# Fitting a two-helix minibinder to phosphoribosylglycinamide formyltransferase 1

A tyrosine on a helix near the target's C-terminal end marked this site, touched by both helices of the starting 81-residue minibinder. The target was bacterial phosphoribosylglycinamide formyltransferase 1. All structures and outcomes here were computed from a structural model, so they are plausible but unmeasured.

Target sequence: MIDEEILFIGDSSRWSKLAAESLKCTFAEVDARFWDYGDTPLDFRDDFACDRIFTFKADWVLTPAVLGRVRKTAINFHPSIPDYRGVGGYNFALLDGRRIFGAMCHHIVDEIDSGPIIKVQRFPILPAESVDALRERTASYCLTLFYEILHTIAERRTLPLAASERWGQRLFTRKMLAELEASDLLATPPLKISA

Starting binder: GKKEEDKEFLEEFIDDLENMIDWIEKMSKYIKKRKKKKKDDDDDDDDDEEVEELLEEMQYIKNEFQDLLEKLQELLEELEN

Each step made substitutions in the best design so far, and only predicted improvements were carried forward.

## Step 1: Positions 13 and 65

The binder received tyrosine in place of Phe13, which lay against target Phe123, Pro124 and Tyr141, and leucine in place of Phe65, which touched target Ser140. Introducing the pair decreased its predicted affinity.

Tyr13 kept target Pro124 and hydrogen-bonded to target Arg137 but left both aromatic rings, while Leu65 found no lasting partner. Lost packing at either position could have been responsible.

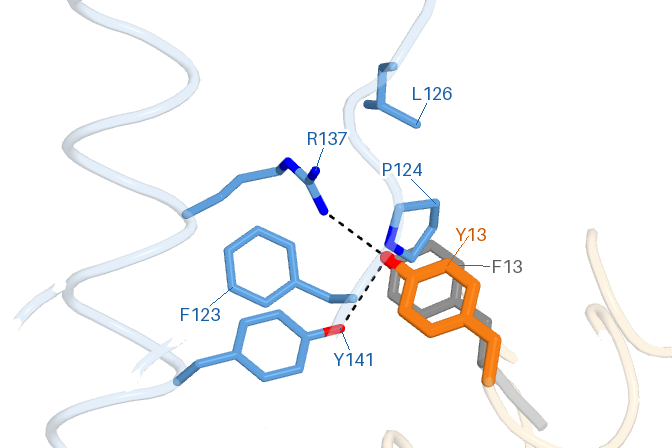
Tyrosine (orange) in place of binder Phe13 (gray), with target Phe123, Pro124, Arg137 and Tyr141 in blue. In every panel, a dashed line is a polar contact in that particular model; some don't hold up in repeat predictions, and the text doesn't count them.

## Step 2: Positions 9 and 38

Next came isoleucine in place of Phe9 and glutamine in place of Lys38, neither of which had consistently touched the target. The predicted result was an improvement in binding, and both were kept.

The new side chains also stayed clear, but the binder shifted. Its Phe13 reached target Ile100, its Trp23 hydrogen-bonded to target Glu148, and its Lys26 met target His151, while some packing elsewhere was lost. The benefit was presumably indirect and could not be assigned to either substitution.

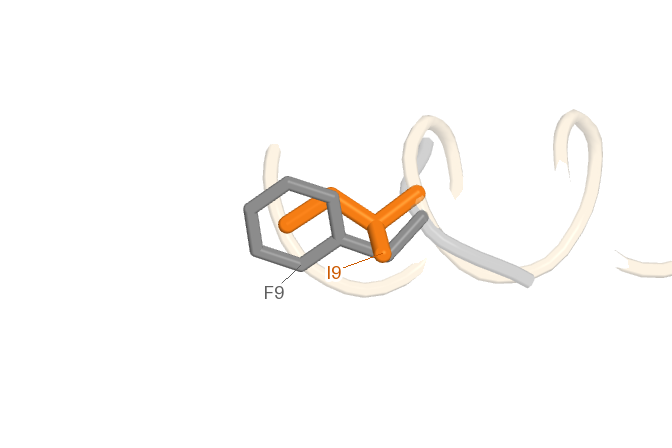
Isoleucine in place of binder Phe9, with the old binder superimposed on the new pose.

## Step 3: Positions 13 and 61

This step put tyrosine in place of Phe13, then against target Ile100, Phe123 and Pro124, and phenylalanine in place of Ile61, against target Trp15. Here the pair kept predicted binding about steady and was set aside.

In a shifted pose, Tyr13 met target Leu126 and Arg137, and Phe61 spread across target Arg14, Trp15 and Leu18. The binder also let go of target Gln121, so gains and losses may have cancelled.

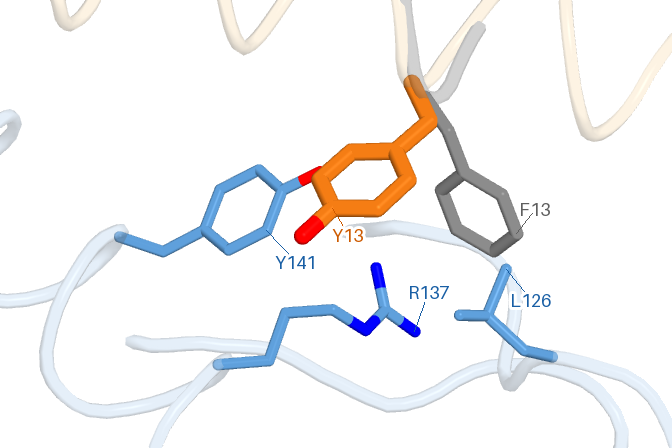
Tyrosine in place of binder Phe13, old binder overlaid on the new pose, with target Leu126, Arg137 and Tyr141.

## Step 4: Position 75

Arginine went in place of Leu75, which had no regular partner on the target. Modelled engagement of the target by this variant waned.

Arg75 found no partner either, and the binder lost its hydrogen bond to target Glu148 and some packing on target Gln121 and His151. Local contacts did not explain this, though the leucine may have helped hold the binder's helices together.

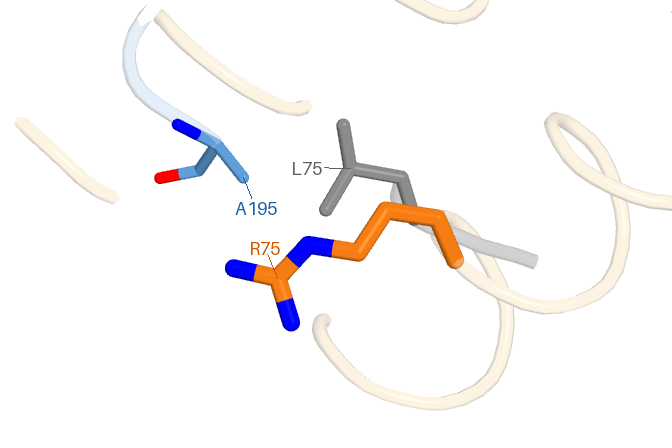
Arginine in place of binder Leu75, with target Ala195.

## Step 5: Positions 16 and 61

The binder took histidine in place of Asp16, which hydrogen-bonded to target Gln121, and phenylalanine in place of Ile61, beside target Trp15. Introducing these decreased its predicted affinity sharply.

His16 bonded to target Ser140 and leaned on target Tyr141 and Thr144, while the shifted binder's Phe13 left target Ile100 and Pro124. Phe61 made the same contacts as in step 3, so suspicion fell on exchanging a small acid for a bulkier ring at position 16, although that was never tested alone.

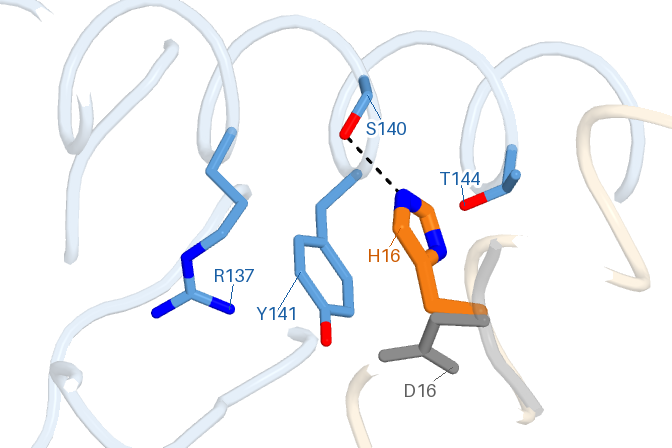
Histidine in place of binder Asp16, old binder overlaid on the new pose, with target Ser140, Tyr141 and Thr144.

## Step 6: Position 34

Tyrosine was tried in place of Arg34, which touched target Met1 and Cys25 and hydrogen-bonded to the cysteine's backbone. The computed result was a loss of binding.

Tyr34 preserved the packing without the bond, which passed to binder Tyr30. The pose moved, and distant contacts with target Ile100, Gln121 and Phe123 were lost. Arginine's long, flexible hydrogen-bond donor probably suited this edge better than a rigid ring.

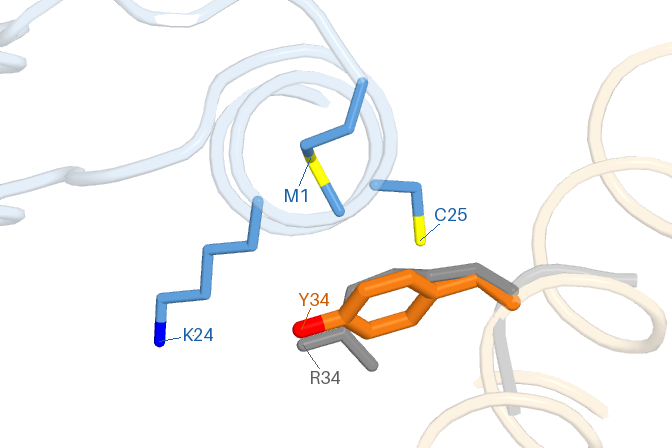
Tyrosine in place of binder Arg34, old binder overlaid on the new pose, with target Met1, Lys24 and Cys25.

## Step 7: Position 57

Alanine went in place of Glu57, which formed a salt bridge with target Arg14 and rested on target Leu18. Here the substitution lowered predicted binding.

Ala57 still touched the leucine but could not pair with the arginine, and several first-helix contacts disappeared. The salt bridge likely helped steady this particular pose.

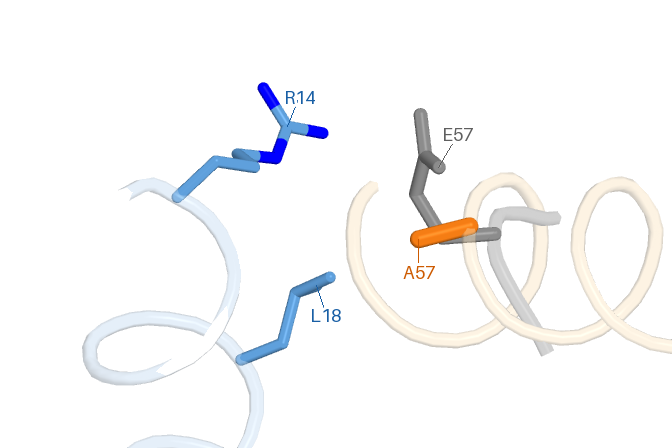
Alanine in place of binder Glu57, with target Arg14 and Leu18.

## Step 8: Position 54

The next substitution was histidine in place of Leu54, which sat against target Glu21 and Ser22. Predicted engagement of the target intensified, and this became the best design so far.

His54 lay against target Leu18 and Glu21, and the binder resettled. Its Glu5 paired with target Arg99, and its Ile9 and Glu12 took over target Pro124 from its Phe13. A ring that can both pack and hydrogen-bond plausibly suited this partly polar patch better than leucine.

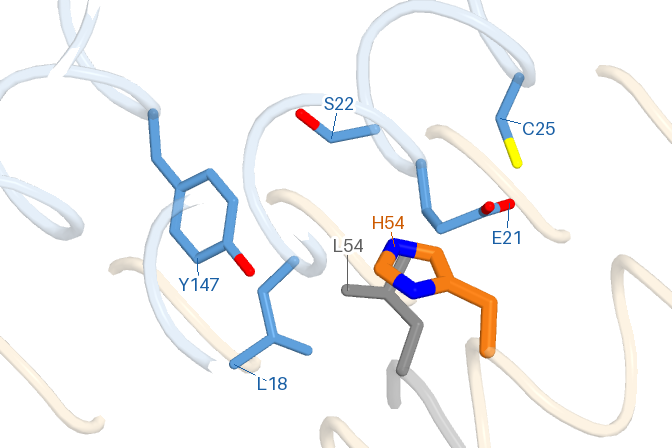
Histidine in place of binder Leu54, with target Leu18, Glu21, Ser22 and Cys25.

## Step 9: Positions 13 and 20

The binder received tyrosine in place of Phe13, now against target Leu126, Arg137 and Tyr141, and glutamine in place of Met20, against target Ser140, Tyr141 and Thr144. Introducing both increased its predicted affinity, and both were carried forward.

Tyr13 retained target Leu126 and Arg137. Gln20 stayed among methionine's neighbours and added hydrogen bonds to the side chain and backbone of target Ser140. Those bonds offered a tempting explanation, but this step could not separate the substitutions.

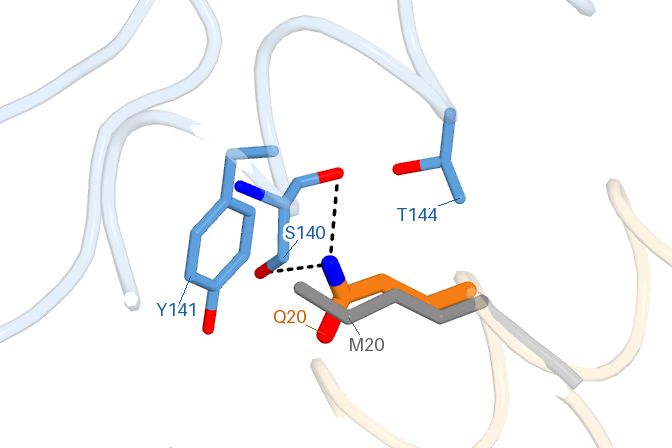
Glutamine in place of binder Met20, with target Ser140, Tyr141 and Thr144.

## Step 10: Position 20

Methionine returned in place of Gln20, the hydrogen-bonding partner of target Ser140. The predicted result was essentially no change in binding, so glutamine stayed.

Met20 rested on target Ser140, Tyr141 and Thr144, and binder Tyr13 also reached target Tyr141. The bonds thus appeared dispensable, pointing to Tyr13 as the likelier source of the previous gain. Its earlier appearances had involved other starting poses and other companion substitutions.

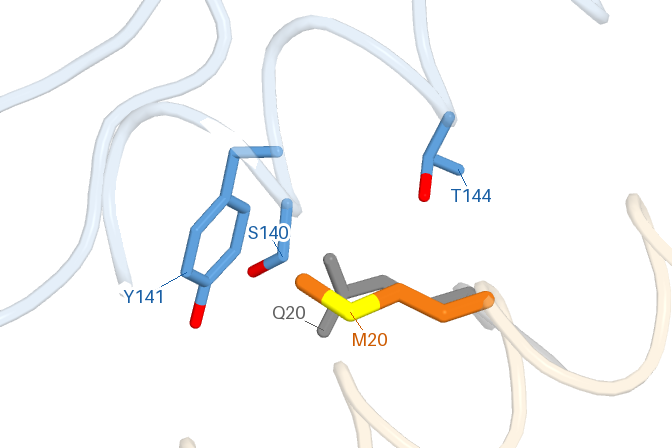
Methionine in place of binder Gln20, with target Ser140, Tyr141 and Thr144.

## Step 11: Position 12

Isoleucine went in place of Glu12, which leaned on target Pro124. Here the substitution kept modelled binding about level and was not retained.

Ile12 touched the same proline, suggesting that this contact needed no charge and gained little from extra hydrophobicity.

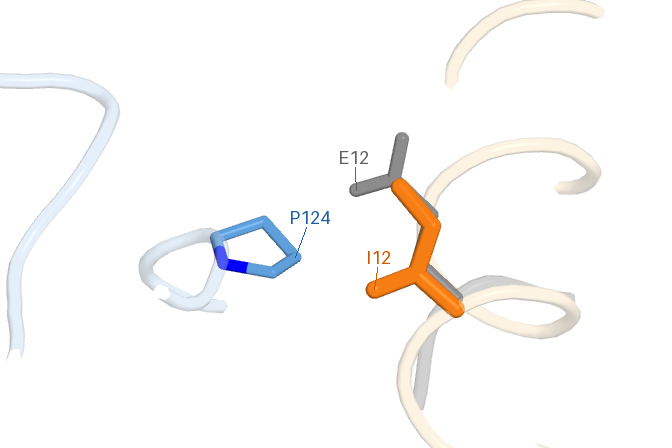
Isoleucine in place of binder Glu12, with target Pro124.

## Step 12: Position 56

Arginine was tried in place of Glu56, which lacked a persistent target contact. Predicted engagement persisted much as before, and glutamate stayed.

Arg56 also remained outside the interface, probably why reversing the charge mattered so little.

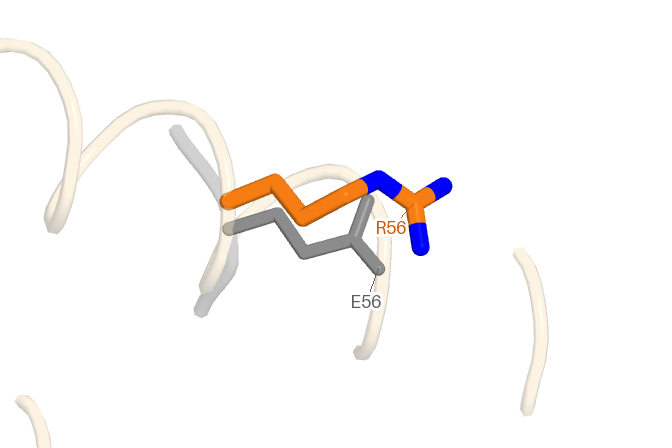
Arginine in place of binder Glu56.

## Step 13: Positions 2 and 79

The binder took arginine in place of Lys2 and glutamine in place of Leu79, both near its ends and without lasting target contacts. Introducing them left predicted affinity about the same, and neither was kept.

Neither new residue engaged the target, consistent with the ends contributing little.

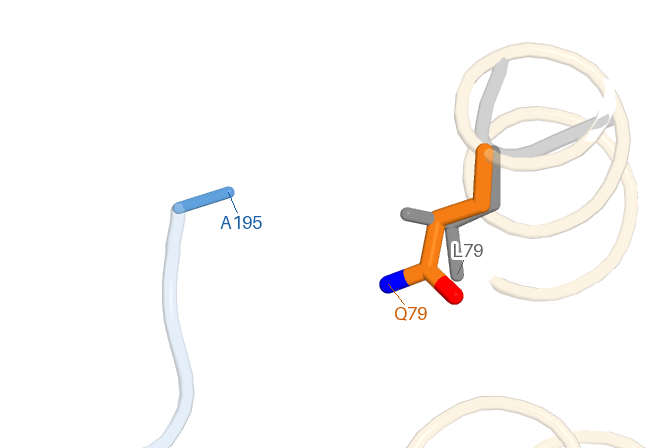
Glutamine in place of binder Leu79, with target Ala195.

## Step 14: Positions 57 and 64

Arginines went in place of Glu57, by now only grazing target Leu18, and Glu64, which had taken over the salt bridge to target Arg14. The computed result was no appreciable change in binding, so both glutamates remained.

Arg57 settled on target Leu18, Arg64 lost the bridge, and binder Asp16 lost a hydrogen bond to target Tyr141. Either the new packing compensated, or pairing with target Arg14 mattered less than in the pose of step 7.

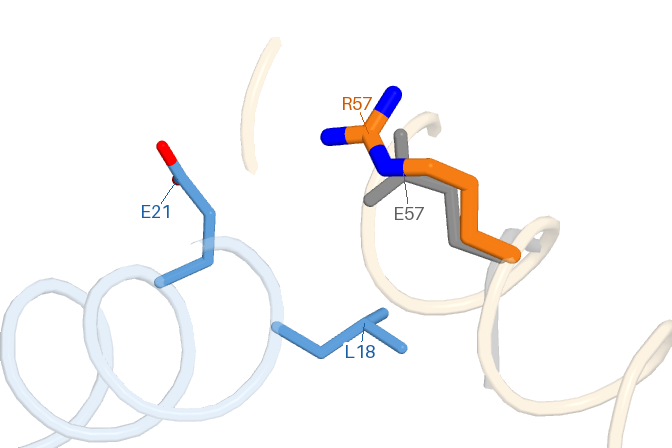
Arginine in place of binder Glu57, with target Leu18 and Glu21.

## Step 15: Positions 6 and 65

This step put glutamate in place of Asp6, which brushed target Pro127, and tyrosine in place of Phe65, against target Ser140. Here the pair held predicted binding roughly steady and was not adopted.

Glu6 had no stable partner. Tyr65 hydrogen-bonded to target Ser140 and binder Gln20 to target Thr144, but the bond to target Tyr141 and the bridge to target Arg14 disappeared, perhaps an even trade.

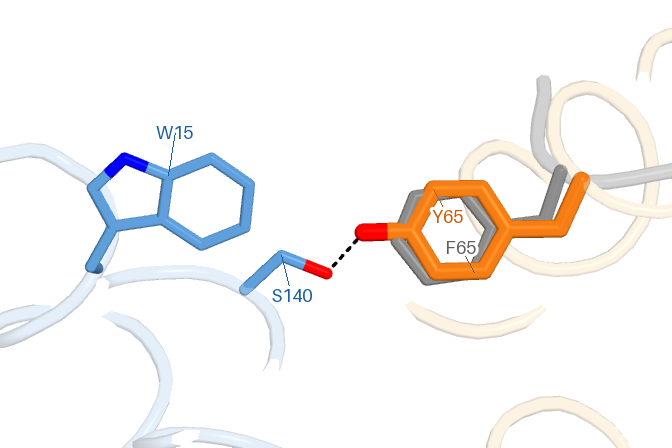
Tyrosine in place of binder Phe65, with target Trp15 and Ser140.

## What the target wanted

The best design overall came from step 9 and carried Ile9, Tyr13, Gln20, Gln38 and His54. It was predicted to bind far better than the start, with a confidently modelled interface.

Final binder: GKKEEDKEILEEYIDDLENQIDWIEKMSKYIKKRKKKQKDDDDDDDDDEEVEEHLEEMQYIKNEFQDLLEKLQELLEELEN

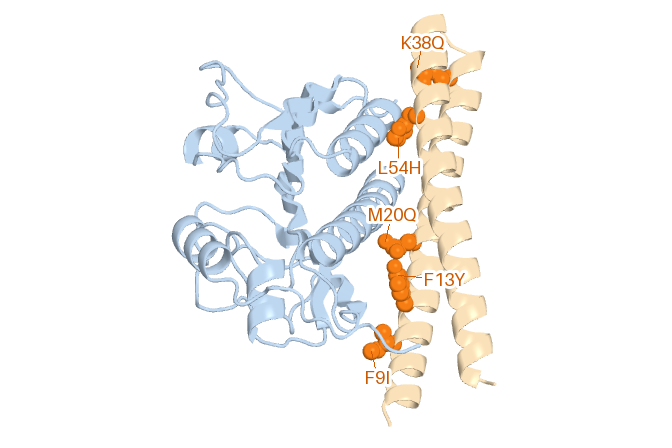
The final complex, with the target pale blue, the binder pale orange and the side chains changed from the start as orange spheres.

The predictions favored a hydrophobic centre, with binder Trp23, Ile24, Met27 and Met58 around Tyr147, the target's central tyrosine, although these four were never varied. Nearby, they preferred histidine at binder position 54, which in the final model packed along target Leu18, Glu21, Ser22 and Cys25 and bonded to the serine's backbone, and arginine at 34, bonded to the backbone of target Cys25.

At the other end, the favored binder placed Ile9 on target Pro124 and Pro127, Tyr13 on target Leu126 and Arg137, and the small Asp16 on target Tyr141. Either glutamine or methionine served at position 20, and an aromatic ring at 65 maintained contact with target Ser140. Binder positions 2, 6, 12, 56 and 79 tolerated what was tried.

The predictions argued against tyrosine at 34, arginine at 75, and alanine at 57 while that position bridged to target Arg14. Histidine at 16 and leucine at 65 were also suspect, though tested only in pairs. Extra hydrogen bonds to target Ser140 brought no clear predicted gain over packing against it.